# Designing a minibinder for a Brevibacillus transcriptional activator domain

The target is a bacterial transcriptional activator domain-containing protein from Brevibacillus.

Target sequence: MCRGNQKCSQYIRALRRMYRLFRMGGNAVLAAGSLQRILAIAPESETDGRELIELHLEAGNCNEALRVYWQLEQFIRDELGVAMEEEAVRLYQQMRHQG

Starting minibinder: MSEEEEEEEEEEANLTPGERAELERMVSEAFERLIEIFVEGQADGLSKKEIKKKLKDYFKEVKKKLASRKYKKALDAFVEELMEDLD

Predicted complex (target, then binder):
Amino acid sequence: MCRGNQKCSQYIRALRRMYRLFRMGGNAVLAAGSLQRILAIAPESETDGRELIELHLEAGNCNEALRVYWQLEQFIRDELGVAMEEEAVRLYQQMRHQG
Amino acid sequence: MSEEEEEEEEEEANLTPGERAELERMVSEAFERLIEIFVEGQADGLSKKEIKKKLKDYFKEVKKKLASRKYKKALDAFVEELMEDLD
Repeated sequence: MCRGNQKCSQYIRALRRMYRLFRMGGNAVLAAGSLQRILAIAPESETDGRELIELHLEAGNCNEALRVYWQLEQFIRDELGVAMEEEAVRLYQQMRHQG
Repeated sequence: MSEEEEEEEEEEANLTPGERAELERMVSEAFERLIEIFVEGQADGLSKKEIKKKLKDYFKEVKKKLASRKYKKALDAFVEELMEDLD
């Protein structure tokens, strides 16, 4: 049904604007919450997943960042049958050097 | 640094962790309610004028309850962006 897909797309776009406002305002907790809501709707989004990983890294939460990466990788590999994007892999490598 | 930015930083610095968490919950709820009004209004076929009025009316009520100047400014900016998206 096109109505449900349009509603989800509108929610995601609005959540990204919310994310940007919190990110620019320096509130990492609310920014991360916005991205978590997006990933619940669109778990395949490497762009939003990468941003969440970066926020966790900035907060010193390496375990949470790794969990986000592996959840995203599991979905991308298992459901879509493709490799993770280069930018996400680079962030994963960064997490391992910090940890 | 402007006086406004100093006041906003002092405002946050004076909060206990519990007060900060409660403020953050109120702010998240407000943003999510604005998103619901925006998305559901369009899905329900409300006019742009009706949706804008609902957004502004809700924001007025939030301003009465929210004790943070920083987040009132963030909510105001978000309402403006949502209204621009309707145009």

All structures and binding effects described here are predicted by computation; none was measured in a laboratory.

## Along the binder's helix 2

Step 1. In helix 2 of the binder, Phe31 rests against the target's Met18, Leu21 and Phe22, while Glu40 grazes the target's Lys7. What do the replacements F31Y and E40M do to the starting design?

Prediction: The effect is strongly negative, and the model cannot place the binder reliably. Burying tyrosine's hydroxyl in a nonpolar patch may be costly, though Met40 could share the blame.

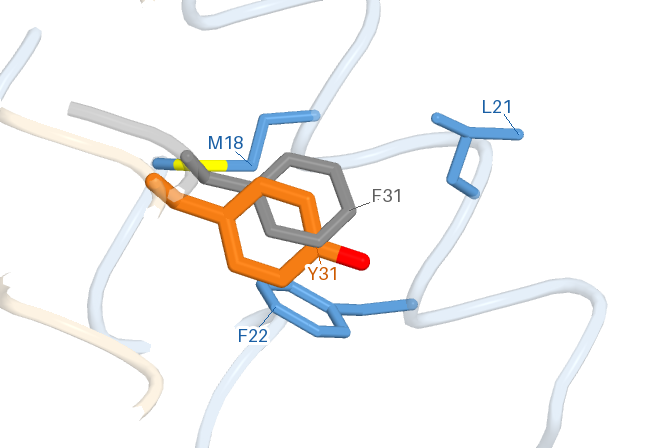
F31Y beside the target's Met18, Leu21 and Phe22, with the old side chain gray, the new one orange and target residues blue. Here and below, any dashes link polar atoms that lie close in one sampled model; the discussion ignores those that don't recur across predictions.

Step 2. The binder's Glu32 lies against the target's Arg37 and forms a salt bridge with it. What if E32K and E40R make both it and Glu40 positive?

Prediction: The variant is predicted to bind much worse and has no dependable pose. Repulsion is plausible, since the new charges would sit near the target's Arg37 and Lys7.

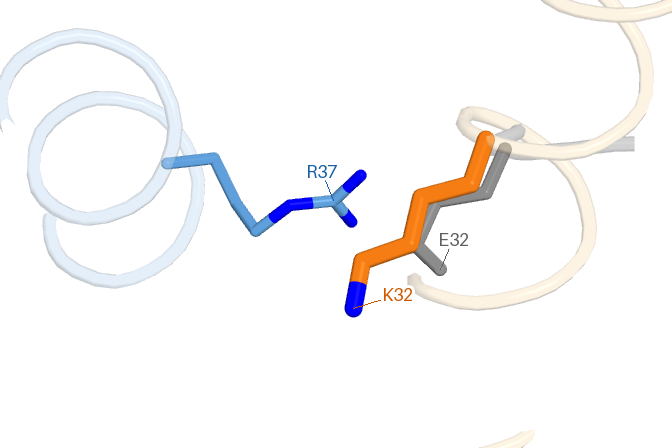
E32K near the target's Arg37, with the variant laid onto the earlier pose.

Step 3. Val39 of the binder nestles against the target's Lys7, Gln10 and Tyr11. In helix 4, Glu81 touches and pairs with the target's Arg17. How does V39F with E81I fare?

Prediction: The modelled interaction gets weaker, and the binder's placement becomes uncertain. Phenylalanine may be too bulky for valine's space, and isoleucine cannot make the salt bridge.

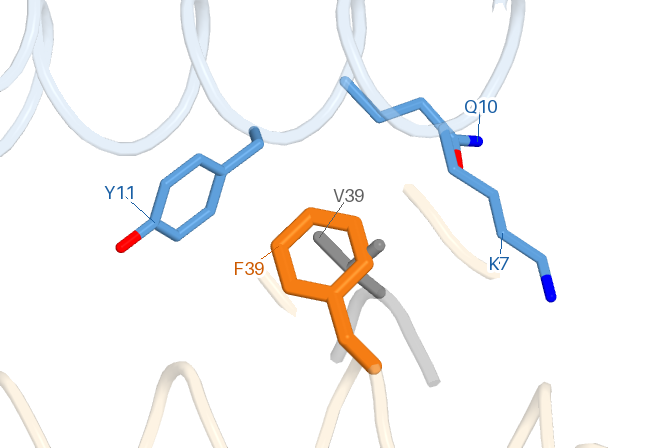
V39F beside the target's Lys7, Gln10 and Tyr11.

Step 4. The binder's Glu36 only brushes the target's Tyr11, a residue that Val39 also contacts. What follows from E36Y and V39M?

Prediction: Binding is less likely, by the model. Tyr36 finds no lasting partner, while Met39 meets the same target residues as valine. The contacts change too little to explain the decline.

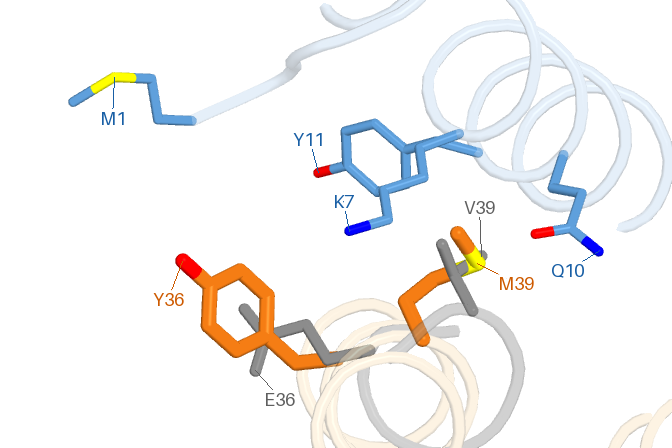
V39M and E36Y with the target's Met1, Lys7, Gln10 and Tyr11.

Step 5. Glu24, early in the binder's helix 2, leans on the target's Val29 and Leu30. What happens when E24L accompanies V39L, at the position facing the target's Lys7, Gln10 and Tyr11?

Prediction: The pair is predicted to be very harmful, leaving no trustworthy pose. Position 24 may need a polar tip despite its nonpolar neighbours, or position 39 may prefer valine's compact shape. The starting design is still the running best.

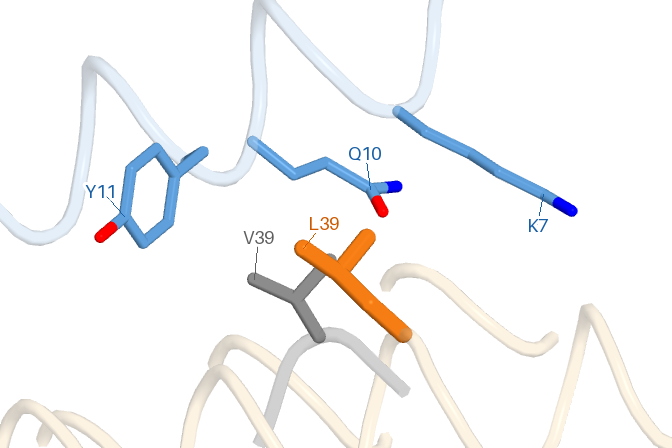
V39L beside the target's Lys7, Gln10 and Tyr11.

Step 6. The binder's Arg20 has no regular contact with the target, and Glu36 just reaches the target's Tyr11. What is the effect of R20Q with E36D?

Prediction: The effect is positive, and this variant becomes the running best. Asp36 hydrogen-bonds to Tyr11, perhaps because the shorter side chain holds its carboxylate in a better place. Gln20 stays out of contact, although removing a positive charge could also help against this basic surface.

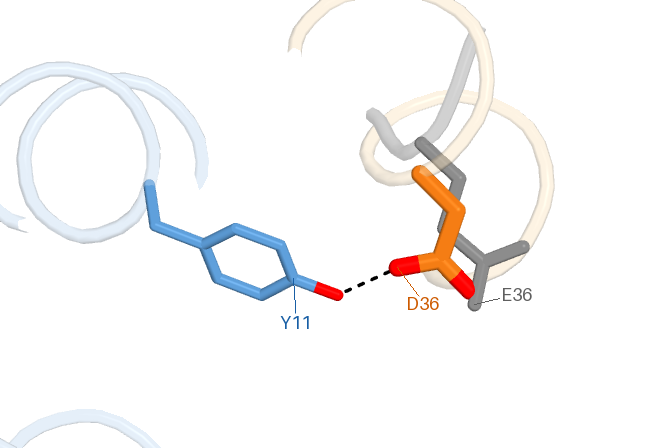
E36D beside the target's Tyr11.

Step 7. The binder's Glu32 has its salt bridge to the target's Arg37, while Tyr58, in helix 3, makes no sustained target contact. How does the running best respond to E32L and Y58L?

Prediction: It is predicted to bind better, and both replacements are carried forward. Leu32 loses the salt bridge but still lies against Arg37, whose long stem can accommodate a nonpolar partner. Leu58 remains off the interface, and the binder's Glu40 gains a hydrogen bond to the target's Tyr11. Either replacement could be responsible, but the bridge from position 32 appears dispensable.

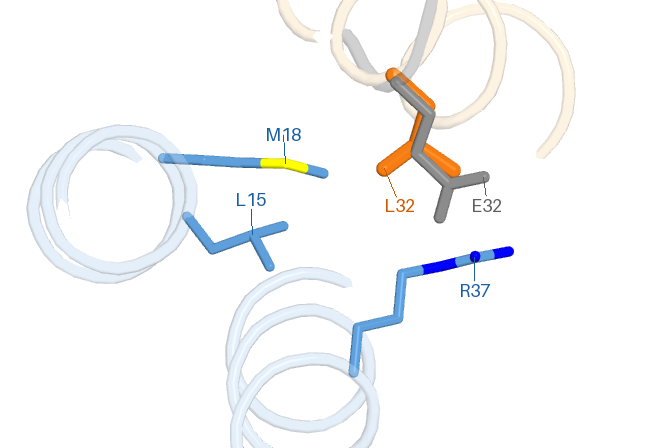
E32L among the target's Leu15, Met18 and Arg37.

## Helix 4 and its neighbours

Step 8. In the binder's helix 4, Tyr71 touches the target's Phe22 and Leu30 and hydrogen-bonds to Asn27 in a loop. Phe78 covers the target's Arg17, Met18 and Leu21. What do Y71F and F78H do?

Prediction: The modelled interaction gets far weaker, with no convincing pose. Phe71 lacks the hydroxyl for the hydrogen bond, and His78 brings a smaller, polar ring to a largely nonpolar surface. Either could account for the loss.

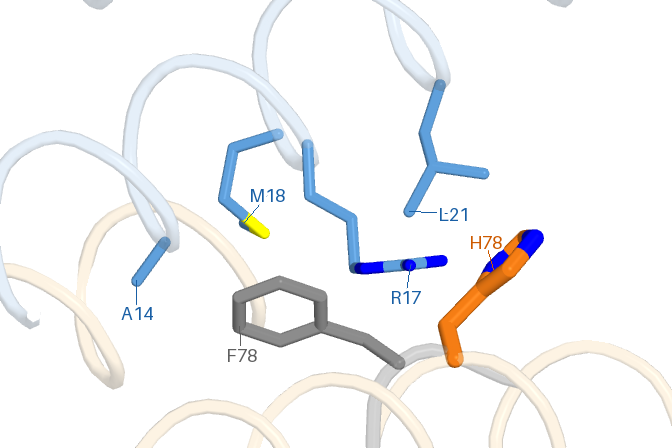
F78H beside the target's Ala14, Arg17, Met18 and Leu21.

Step 9. Ala43, in the binder's helix 2, sits against the target's Lys7, and Glu81 pairs with the target's Arg17. What comes of A43S and E81K?

Prediction: The effect is sharply negative. Neither new residue keeps a stable target contact. The binder's Val27 also loses the target's Phe22, and Glu40 loses its hydrogen bond to the target's Tyr11. Turning attraction to Arg17 into repulsion is a likely cause, though it is not tested alone.

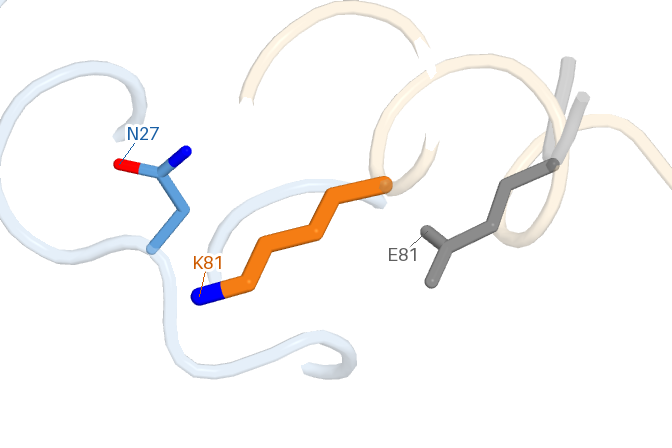
E81K and the target's Asn27, with the old binder laid onto the new pose.

Step 10. In helix 4, the binder's Ala74 and Leu82 make only glancing contact with the target's Leu21 and Ala14, respectively. How does A74V with L82S compare?

Prediction: The pair is predicted to be harmless but no real help, so it is not kept. Val74 reaches the target's Phe22, and Ser82 hydrogen-bonds to its Arg17. The binder's Ala77 also meets the target's Leu21, and Asp85 gains a salt bridge to the target's Arg13. Why these additions bring no benefit is unclear.

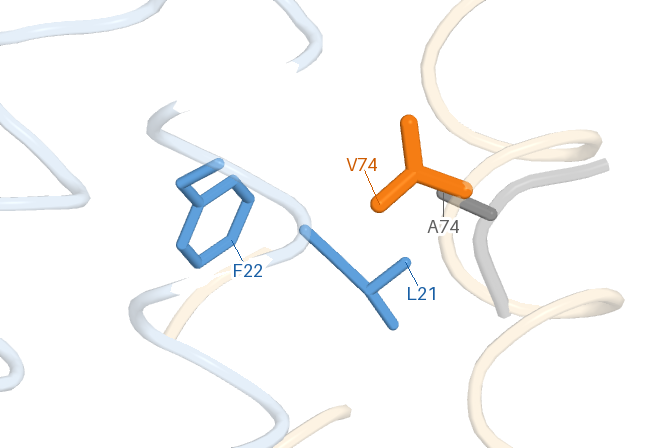
A74V beside the target's Leu21 and Phe22.

Step 11. The binder's Glu24 lies on the target's Val29 and Leu30, and Glu81 is bridged to the target's Arg17. What if E24I and E81R replace both acids?

Prediction: Binding becomes far less likely, by the model, and no reliable pose emerges. Arg81 would face another arginine, echoing step 9, while a nonpolar residue at 24 echoes step 5. Both positions may prefer glutamate.

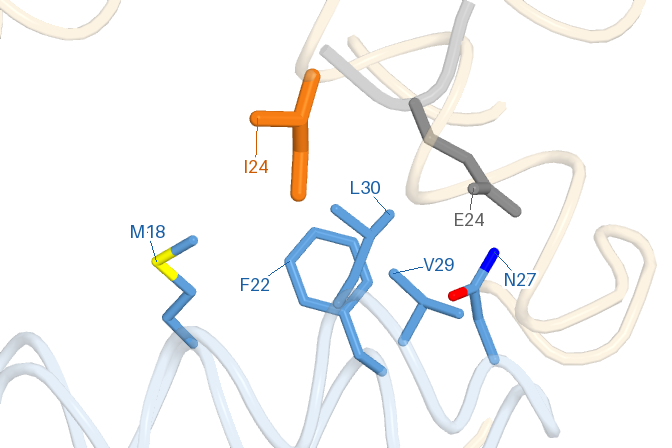
E24I near the target's Met18, Phe22, Asn27, Val29 and Leu30, with the variant laid onto the earlier pose.

## The target's Met18, Phe22 and Leu30, and the edge at Lys7

Step 12. In the running best, Phe31 presses on the target's Met18 and Phe22, and Tyr71 touches the target's Phe22, Asn27 and Leu30. What happens when F31M and Y71L remove both rings?

Prediction: The variant is predicted to bind worse. Met31 keeps the same partners, but Leu71 merely skims Asn27 and Leu30, without the hydrogen bond. That loss may matter, as may exchanging a flat, rigid ring at 31 for a flexible chain.

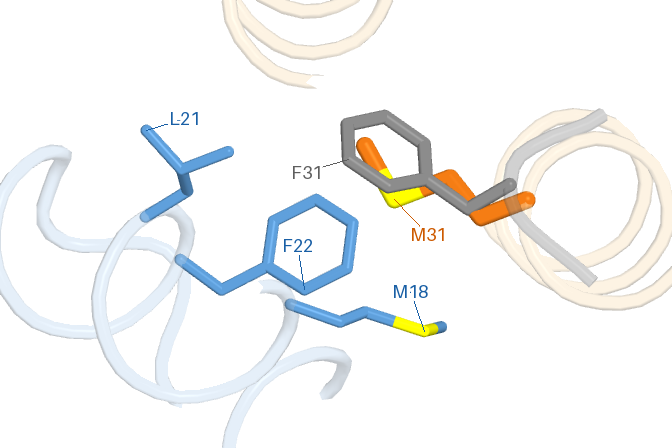
F31M beside the target's Met18, Leu21 and Phe22.

Step 13. The binder's Ser28 lightly touches the target's Met18 and Leu30. Glu40 now has a salt bridge to the target's Lys7 as well as its hydrogen bond to Tyr11. What do S28N and E40F bring?

Prediction: The modelled interaction weakens. Asn28 makes the same faint contacts as serine, Phe40 only grazes Tyr11, and the binder's Val39 loses touch with Lys7. The ring seems to give up polar bonds without finding useful packing.

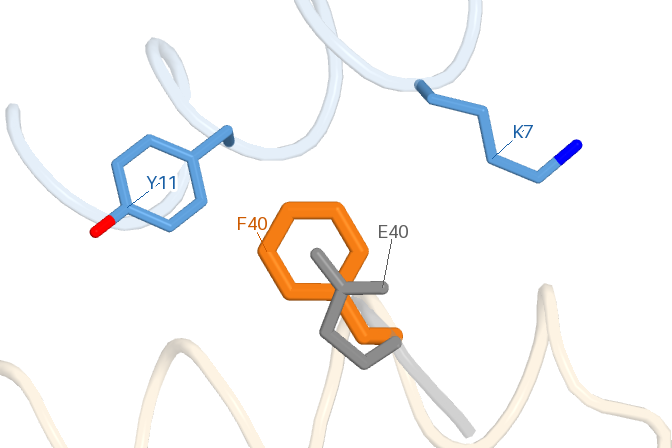
E40F beside the target's Lys7 and Tyr11.

Step 14. The binder's Val27 sits against the target's Phe22 and Leu30, and Phe78 against the target's Arg17, Met18 and Leu21. How does V27R with F78H fare?

Prediction: The effect is heavily negative, and the model settles on no clear pose. Arginine would push a long, charged chain into a nonpolar spot. His78 also appears in step 8, making it a suspect, though never an isolated one.

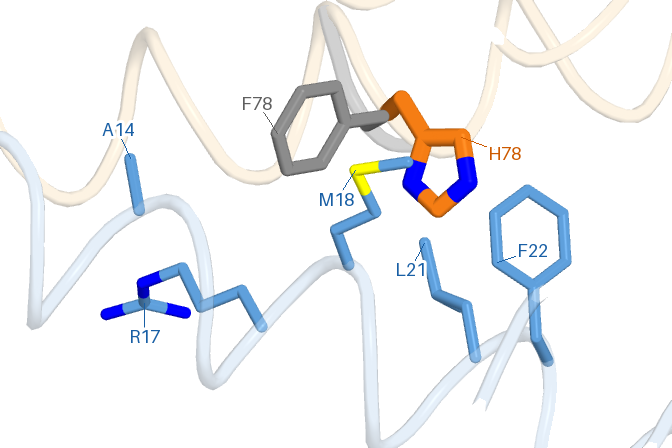
F78H near the target's Ala14, Arg17, Met18, Leu21 and Phe22, with the variant laid onto the earlier pose.

Step 15. The binder's Glu40 bonds to the target's Lys7 and Tyr11, while Tyr71 bonds to the target's Asn27 and touches Phe22 and Leu30. What is the result of E40R and Y71M?

Prediction: The modelled interaction is about unchanged, and the running best stays. Arg40 has no regular partner, Met71 only brushes tyrosine's former neighbours, and the binder's Asp36 loses its bond to Tyr11. A new hydrogen bond from the binder's Lys70 to the backbone of the target's Gly25 may partly compensate. Neither Glu40 nor Tyr71 appears essential, which casts more suspicion on Lys32 in step 2 and His78 in step 8.

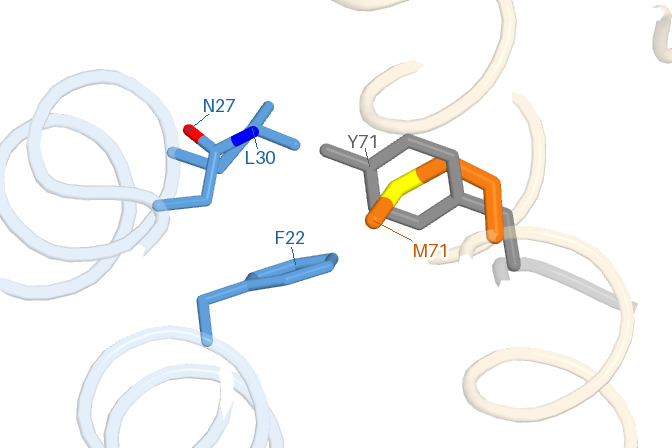
Y71M beside the target's Phe22, Asn27 and Leu30.

Step 16. What if E40A and F78A trim away the binder side chains that bond to the target's Lys7 and Tyr11 and cover its Arg17, Met18 and Leu21?

Prediction: The pair is predicted to be harmful, and the binder shifts. Ala40 makes no lasting contact, and Ala78 meets the target's Phe22 instead. The binder's Val27 loses Phe22, while Phe31 picks up the target's Leu15, Leu30 and Ser34. Since position 40 tolerates change in step 15, the missing ring at 78 is the likelier cause.

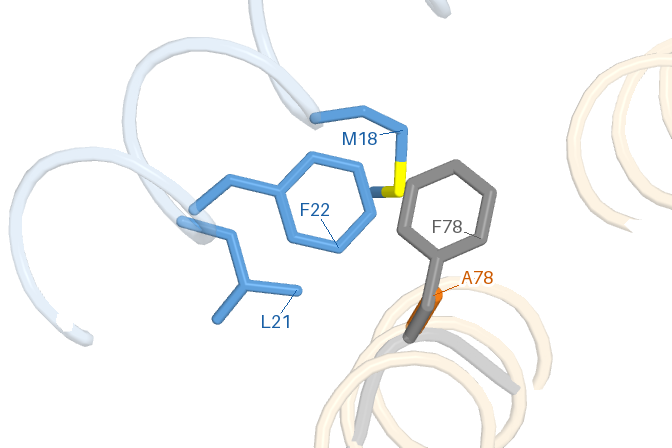
F78A near the target's Met18, Leu21 and Phe22, with the old binder laid onto the new pose.

Step 17. The binder's Phe31 contacts the target's Met18 and Phe22, and Tyr71 contacts the target's Phe22, Asn27 and Leu30. How do F31M and Y71M perform together?

Prediction: This variant is less likely to bind, by the model. Met31 retains its partners, and Met71 lies on Asn27 and Leu30 without a hydrogen bond. Met71 is tolerated in step 15, whereas both pairs containing Met31 lose ground, suggesting that the ring at 31 matters.

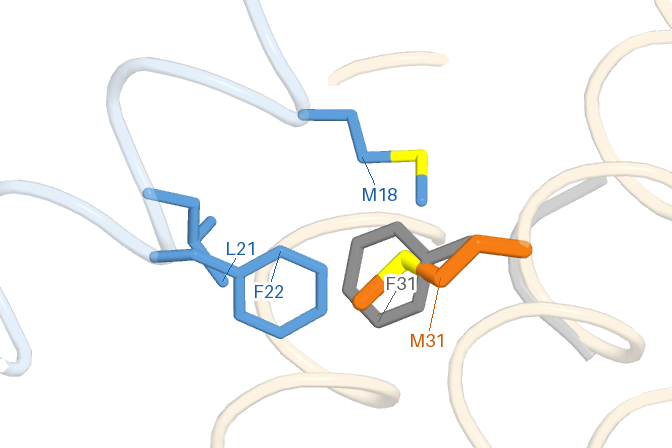
F31M against the target's Met18, Leu21 and Phe22.

Step 18. With the binder's Phe31 on the target's Met18 and Phe22, and Ala43 on the target's Lys7, what do F31N and A43V do?

Prediction: The variant is predicted to bind far worse, and its position on the target is unresolved. A small, polar asparagine probably cannot replace the ring's hydrophobic packing, and Val43 might crowd Lys7.

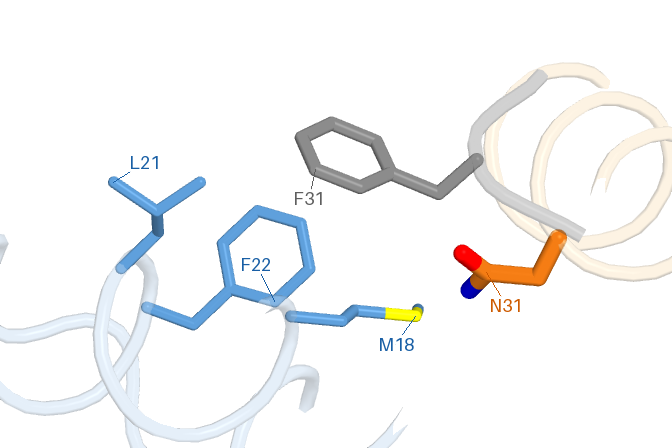
F31N near the target's Met18, Leu21 and Phe22, with the variant laid onto the earlier pose.

Step 19. The binder's Ser28 just reaches the target's Met18 and Leu30, and Ala74 just reaches the target's Leu21. What follows from S28E and A74L?

Prediction: The modelled interaction gets stronger, and the variant becomes the running best. Glu28 lies along Leu30 and forms a salt bridge with the target's Arg37, supplying the acidic partner removed in step 7. Leu74 settles against the target's Leu21 and Phe22, although the binder's Ala43 loses contact with Lys7. Both longer side chains seem to fill unused space with suitable chemistry, and their contributions cannot be separated.

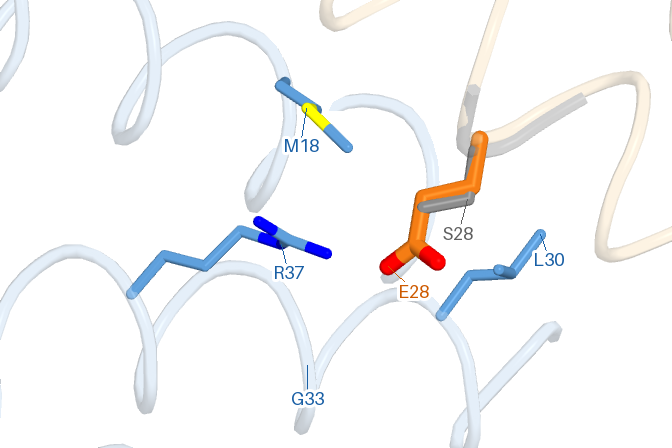
S28E among the target's Met18, Leu30, Gly33 and Arg37.

## What this target wants from a binder

The best design overall carries R20Q, S28E, E32L, E36D, Y58L and A74L. It is predicted to bind far better than the starting design, with a confidently modelled interface.

Final sequence: MSEEEEEEEEEEANLTPGEQAELERMVEEAFLRLIDIFVEGQADGLSKKEIKKKLKDLFKEVKKKLASRKYKKLLDAFVEELMEDLD

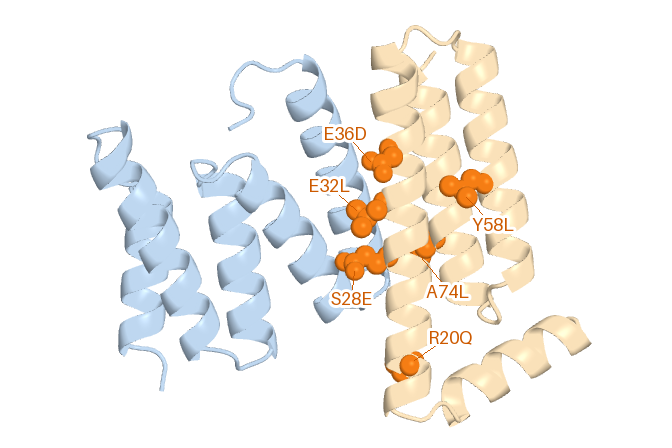
The final complex, with the target pale blue, the binder pale orange and side chains that differ from the start as orange spheres.

The predictions favor a nonpolar centre built from the binder's helices 2 and 4. Phe31 and Phe78, supported by Val27, Leu32 and Leu74, cover the target's Met18, Leu21 and Phe22. Further along, the binder's Ile35 meets the target's Tyr11, Ala14 and Leu15, and a compact Val39 fits against Lys7, Gln10 and Tyr11.

Around that centre, they favor acids and hydrogen-bonding groups. The binder's Glu28 pairs with the target's Arg37, and Glu81 and Asp85 with its Arg17. Asp36 bonds to the target's Tyr11, Gln42 to its Gln10, and Glu24 to its Asn27. The binder's Glu40 and Tyr71 add polar bonds but appear more replaceable.

The predictions argue against replacing either central phenylalanine, enlarging Val39, making position 24 nonpolar, or putting a positive charge at binder positions 27, 32 or 81. Because every replacement is tried with a partner, these preferences are inferences, firmest where several steps agree.